# Nanobody substitutions against antibiotic biosynthesis monooxygenase

Target, antibiotic biosynthesis monooxygenase from Pseudomonadota: MSAALKRPRRPRHPETDPEGGTMLGIIATLTIKPGTNAAFEETMGKLAAAVRAGEPGNKLYALHKTDDANVYVMLERYDDQAALDAHRASPHFKDLGRKLGDYLAARPQVQVMQEV

Starting nanobody, numbered sequentially along the chain: QVQLVESGGGLVQAGGSLRLACIASGRTSGLFAMAWFRQAPGKEREFVAAIFLLDGRTYYGESVKGRFTISRDNAKNTVYLQMNRLKPEDTAVYFCAATDVVTYIVTQPSDYDFWGQGTQVTVSS

A model of the two together, with the target as the first chain:
Amino acid sequence: MSAALKRPRRPRHPETDPEGGTMLGIIATLTIKPGTNAAFEETMGKLAAAVRAGEPGNKLYALHKTDDANVYVMLERYDDQAALDAHRASPHFKDLGRKLGDYLAARPQVQVMQEV
Amino acid sequence: QVQLVESGGGLVQAGGSLRLACIASGRTSGLFAMAWFRQAPGKEREFVAAIFLLDGRTYYGESVKGRFTISRDNAKNTVYLQMNRLKPEDTAVYFCAATDVVTYIVTQPSDYDFWGQGTQVTVSS
């Protein structure tokens, strides 16, 4: 077990509403070059598998098709900012992020959101 | 493998202007973003400006917004930093940085794998 698995103590309202328990959500819209769909999906599948295996702070990492064949949406959830920072620093994110450049037609459009 | 070479630094009086250039060479076709950082003696490296190479969108640090402009050439292997209304607190070594990783966060040094050697900018009062 990791030494970091426990929530830190908080001097807030004692018992009912722990600070920092609110998750982060991400919507990432990815526009790809026409005809690269299969290679893009394969690369994103490898990324999702690596996230599942290596990021205990990630709770959702799923690529979705849209009604535009060249536009995908990635839905992501993280325990907190530290979990998101760990995702972005990971070797699997950086390695596979380099490969994504071959498929993207536009800069990713990203919304970072806080769960209520 | 990417090499970054900065030029255009020097001594300038407060209120003056300088234009820095950063030329990327090597395997530049995969570059996704380029940026300028600066480091004054005894301080942490500070984000100055970034540009996404695919679409030209720019971001600026708060201390330079409105005074500095980042731009790129048509070949997307050279970026420029136009620095206007320079202040003594702009004195620093300015570093060019680049990444070939697809990302939307470009303001941290850890977002960049390729770095130039830096060019000194000194602003005298």

All structures and binding effects here were computed and would need confirming by experiment.

## Trial 1: T103N + D113N

T103N + D113N was computed against the starting design, and the outcome was strongly negative for binding. In the binder's CDR3, T103 had made no steady contact, while D113 had formed a salt bridge with target R98. The variant could not be placed reliably on the target. Losing the charge at 113 was a plausible cause, though T103N could have contributed. The starting design remained the incumbent.

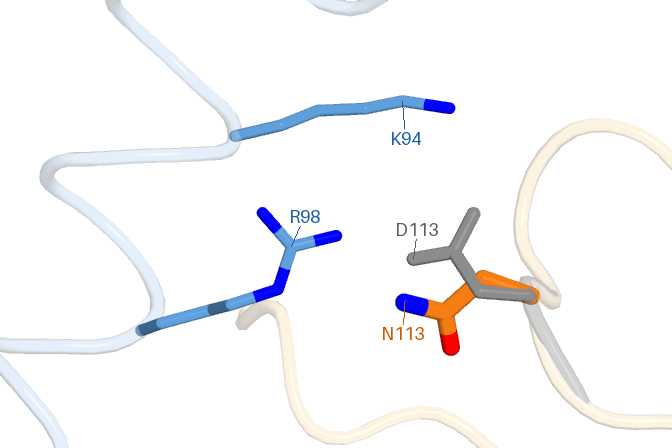
D113N laid onto the earlier pose, with the old side chain gray, the new one orange and target K94 and R98 blue. Here and below, any dashes link polar atoms that lie close in one sampled model; the text follows the consensus of the predictions, so the two can differ.

## Trial 2: Y59D

Applied to the incumbent, Y59D was predicted to be roughly binding-neutral. The CDR2 tyrosine had only grazed target R107, and the aspartate found no steady partner. Elsewhere, binder D111 gained a salt bridge with target R88, while binder Y104 lost its packing on target R88 and V112. These shifts may have offset each other. Y59D was not kept.

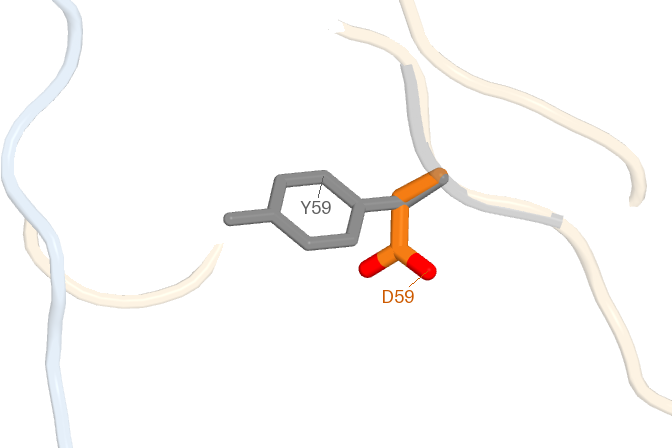
Y59D with the old binder laid onto the new pose, and no target residue near enough to draw.

## Trial 3: R57E + I105V

The R57E + I105V variant was predicted to bind better. In CDR2, R57 had pressed a positive charge against target R107; glutamate kept the packing and removed that repulsion, without forming a salt bridge. In CDR3, valine packed on target R88 as isoleucine had, although binder Y104 lost contact with target V112. Charge relief seemed the likelier explanation, but neither substitution was tested alone. Both entered the incumbent.

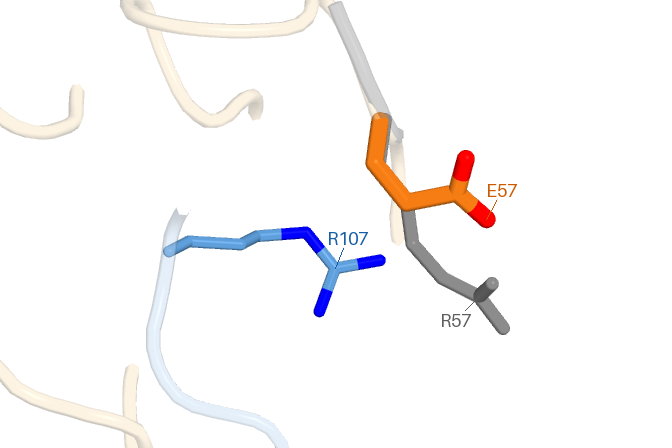
R57E beside target R107.

## Trial 4: F32H + E57D + V101D

The F32H + E57D + V101D mutant looked like a large step backward in predicted binding. Binder F32, in CDR1, and E57 had both packed on target R107, while V101 in CDR3 had rested against target K94, G97 and R98. No credible pose remained. A carboxylate pressed against that helix could be costly to strip of water, despite the basic neighbors, but the other substitutions clouded the cause. None was kept.

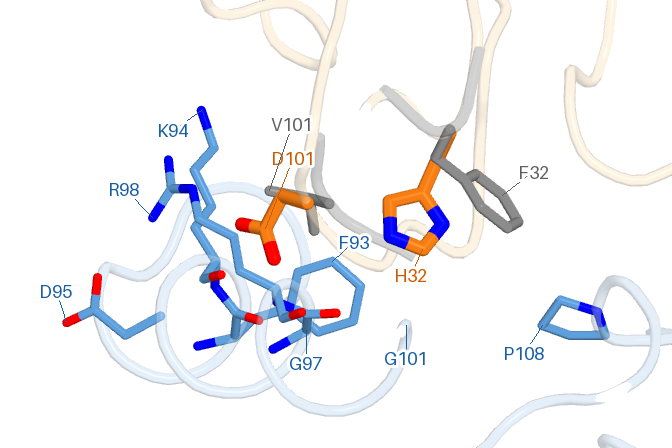
V101D and F32H laid onto the earlier pose, with target residues including K94, G97, R98 and P108.

## Trial 5: G30K

Computed against the incumbent, G30K came out positive for binding. The CDR1 glycine had made no steady contact, whereas lysine reached target D102 and formed a salt bridge. As a lone substitution, it earned the credit, probably by pairing with an acidic residue on an otherwise largely basic site. K30 was carried forward.

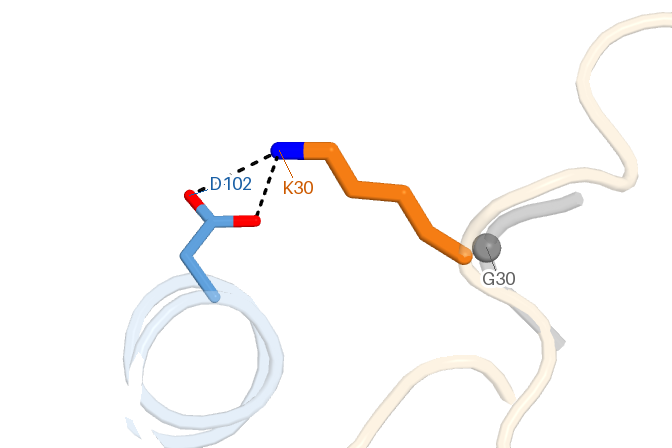
G30K beside target D102.

## Trial 6: D55G

Applied to the incumbent, D55G was predicted to disfavor binding. D55 in CDR2 had both packed on target R107 and formed a salt bridge with it, and glycine did neither. New packing between binder L54 and target L104 apparently fell short of compensating. D55 stayed.

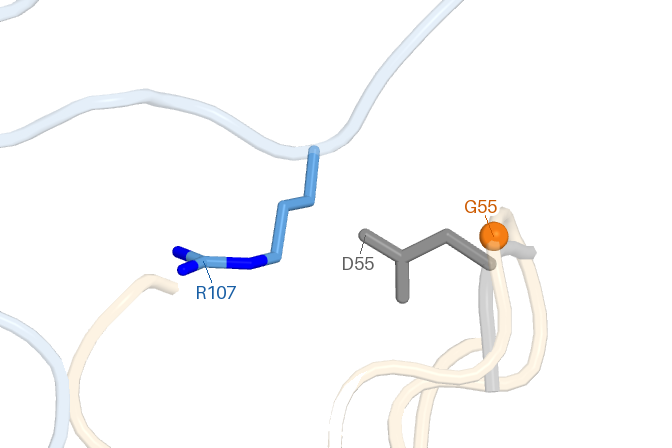
D55G beside target R107.

## Trial 7: D55S

The D55S variant was predicted to bind far worse. Serine also gave up the packing and salt bridge with target R107, suggesting that a small, neutral polar group could not stand in for the carboxylate. The extra binder L54 contact seen with glycine did not appear, which might partly explain the larger loss. The incumbent was unchanged.

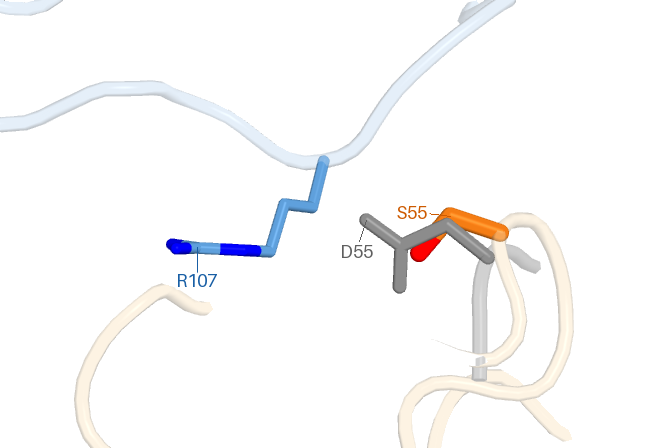
D55S beside target R107.

## Trial 8: Y104D

In the predictions, the Y104D mutant looked like a wash. The CDR3 tyrosine had packed on target R88 and V110. Aspartate kept the V110 contact and formed a salt bridge with R88, while binder T103 gained packing on target F93. Trading an aromatic ring for a charge pair seemed an even exchange, and the incumbent kept Y104.

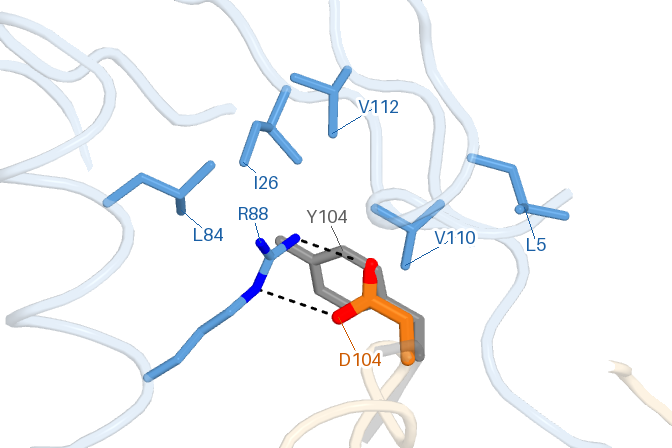
Y104D among target residues including R88, V110 and V112.

## Trial 9: F52E + Y59H + D113N

F52E + Y59H + D113N gave a computed outcome that was strongly negative for binding. In CDR2, E52 replaced aromatic packing on target R107 with a salt bridge, and H59 lost the tyrosine's faint contact there. Binder D113 had bridged to target K94 and R98 in this incumbent, whereas asparagine only brushed R98. Binder T103 gained packing on target F93. The new contacts apparently could not cover the losses at 52 and 113, and the variant was dropped.

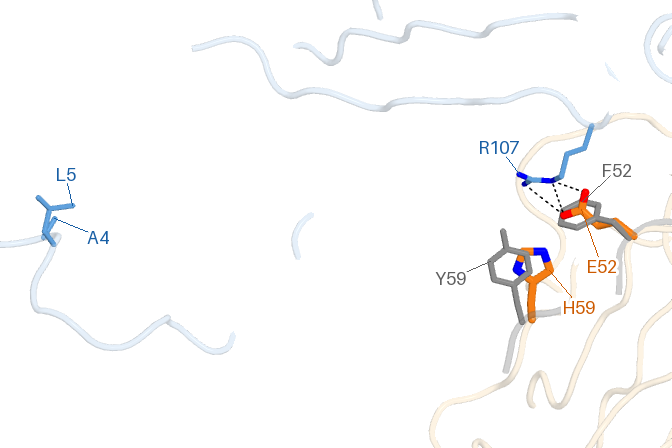
F52E and Y59H with target A4, L5 and R107.

## Trial 10: Y59R + D100Y + Y104D

Applied to the incumbent, Y59R + D100Y + Y104D was predicted to favor binding. Binder R59 put a like charge near target R107, and Y100 in CDR3 kept packing on target R98 but surrendered the aspartate's salt bridge. Binder D104 again bridged to target R88 and packed on V110. Binder T103 gained packing on target F93, while binder V102 lost packing on target G97.

The contacts did not readily explain the gain. Tyrosine can lie favorably against arginine, but D100Y was never isolated. Since Y104D alone had been neutral, the benefit presumably required at least one of its companions. All three entered the incumbent.

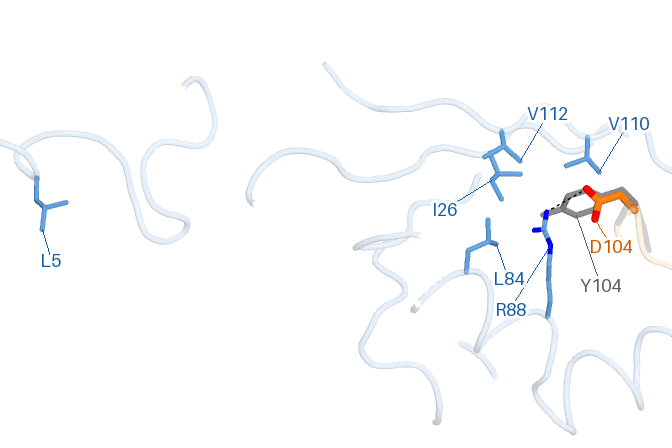
Y104D with surrounding target residues, including R88 and V110.

## Trial 11: V101P + D113Y

The V101P + D113Y variant was predicted to bind far worse, and its position on the target was uncertain. It replaced the valine resting on target K94, G97 and R98 and removed the charge that paired with R98. Proline might also have distorted CDR3 next to binder V102, whose backbone hydrogen-bonded to target G97. Neither substitution was kept.

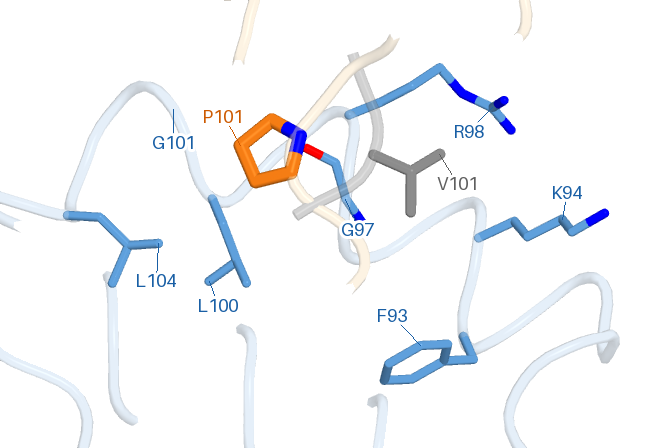
V101P with target residues including K94, G97 and R98.

## Trial 12: F52K + D55E + E57L

The F52K + D55E + E57L mutant looked like a major setback for predicted binding. All three original CDR2 residues had packed on target R107, with D55 also supplying a salt bridge. The variant had no dependable pose. Adding a positive charge while removing a negative one probably suited that arginine poorly, as did losing the ring. The incumbent stood.

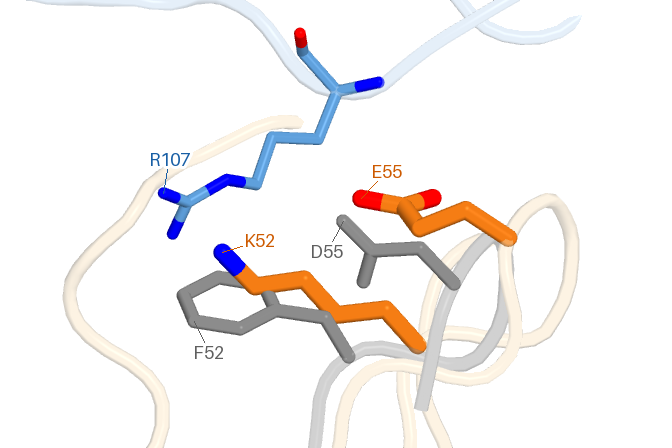
D55E and F52K near target R107.

## Trial 13: V101D + V105A

Computed against the incumbent, V101D + V105A was strongly negative for binding. Binder V101 had packed on target K94, G97 and R98, and binder V105 on target R88. As with the earlier V101D combination, no convincing complex emerged. That repetition cast suspicion on aspartate at 101, although trimming V105 could also have cost packing. Both valines stayed.

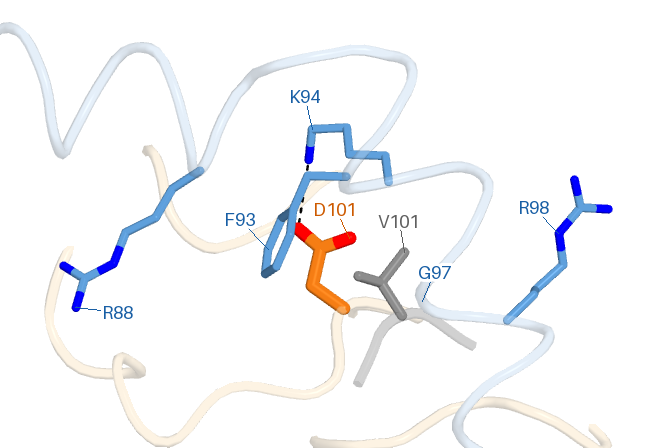
V101D with target R88, F93, K94, G97 and R98.

## Trial 14: K30Y + V101W + D104H

Applied to the incumbent, K30Y + V101W + D104H was predicted to disfavor binding heavily. It removed the binder charges that had paired with target D102 and R88, and put a bulky ring where valine had fitted against target G97. Crowding and lost salt bridges were both plausible causes, but without a reliable pose neither could be checked. The variant was discarded.

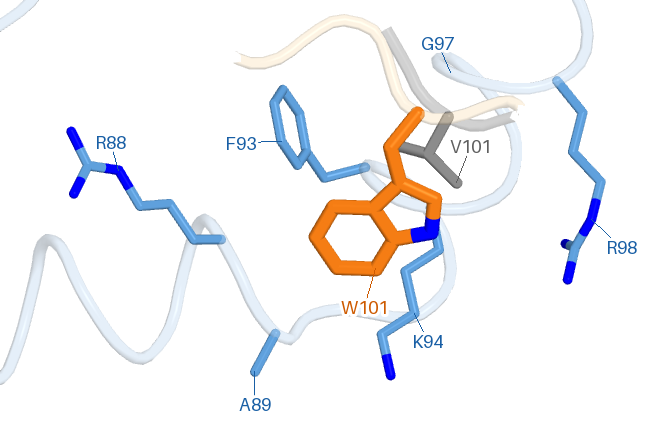
V101W with target residues including F93, K94, G97 and R98.

## Trial 15: F52L + D55E + E57Y

The F52L + D55E + E57Y variant was predicted to bind far worse. Yet all three new residues still packed on target R107. Binder E55 kept the salt bridge, hydrogen-bonded to the R107 backbone and added packing on target A106. Binder L54 reached target L104, and binder R59 no longer sat close to R107. These contacts did not explain the loss, though giving up the ring at 52 or the charge at 57 may have mattered. Nothing was carried forward.

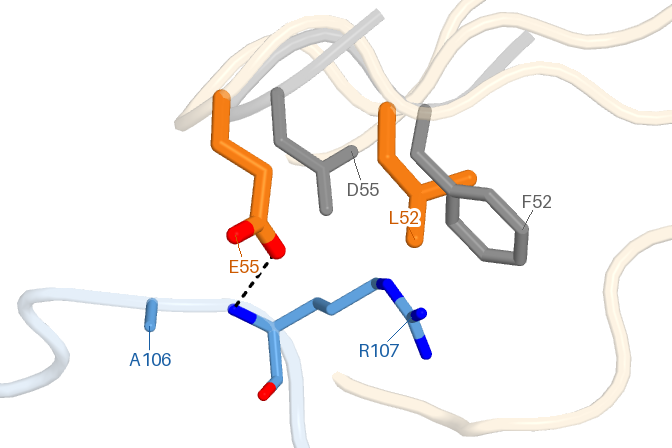
D55E and F52L with target A106 and R107.

## Trial 16: F52Y + T103I

The F52Y + T103I mutant looked like a step backward in predicted binding. Binder Y52 packed on target R107 as phenylalanine had, and binder I103 kept threonine's contact with target F93 while adding R88. Again, the contacts offered no clear cause, and the added packing brought no net benefit. The incumbent was retained.

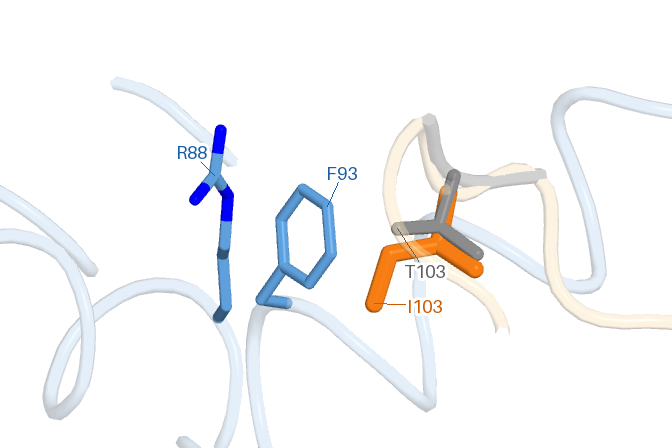
T103I with target R88 and F93.

## Trial 17: F52L + L54N + V101T

For F52L + L54N + V101T, the computed outcome was strongly negative for binding. The original residues had packed on target R107, A106 and the helix around G97, respectively. No trustworthy pose was found. Threonine resembles valine in shape, so added polarity at 101 and 54 may have hurt, along with the missing ring at 52. The incumbent was unchanged.

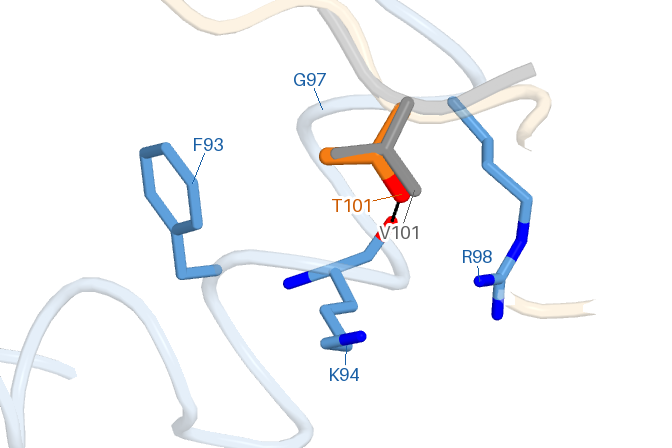
V101T with target F93, K94, G97 and R98.

## Final design

The best design came from trial 10 and carried G30K + R57E + Y59R + D100Y + Y104D + I105V. It had a confidently modelled interface and was predicted to bind far better than the start.

Final sequence: QVQLVESGGGLVQAGGSLRLACIASGRTSKLFAMAWFRQAPGKEREFVAAIFLLDGETRYGESVKGRFTISRDNAKNTVYLQMNRLKPEDTAVYFCAATYVVTDVVTQPSDYDFWGQGTQVTVSS

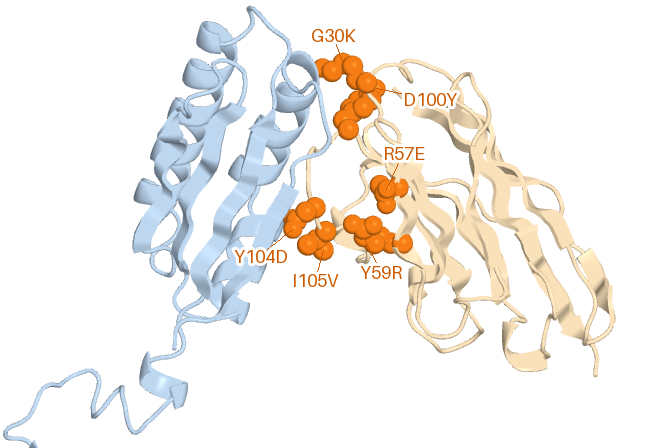
The final complex, with the target pale blue, the binder pale orange and side chains differing from the start as orange spheres.

## What this target wants from a binder

The predictions favored compact, nonpolar CDR3 residues against the target's helix. Binder V101 packed on target K94, G97 and R98, while binder V102 hydrogen-bonded to the G97 backbone and packed on target L100, L104 and P108. Binder T103 and V105 covered target F93 and R88, and binder S110 hydrogen-bonded to K94. Every variant replacing V101 lost its pose, although each carried other substitutions too.

Around target R107, the predictions favored binder phenylalanines at 32 and 52, aspartate at 55 and glutamate at 57, with binder L54 on neighboring A106. Elsewhere they favored binder lysine at 30 for target D102 and aspartate at 113 for target R98. Position 104 accepted tyrosine or aspartate beside target R88. The clearest evidence, from single substitutions, supported K30 and D55.

The changes to avoid, by these predictions, were small neutral residues at 55 and, less certainly, replacing F52, V101 or D113. Charge matching alone was an incomplete guide on this basic surface: a variant with a new salt bridge at 52 fared far worse, while the final design accommodated binder R59 near target R107 and an uncharged Y100 against target R98.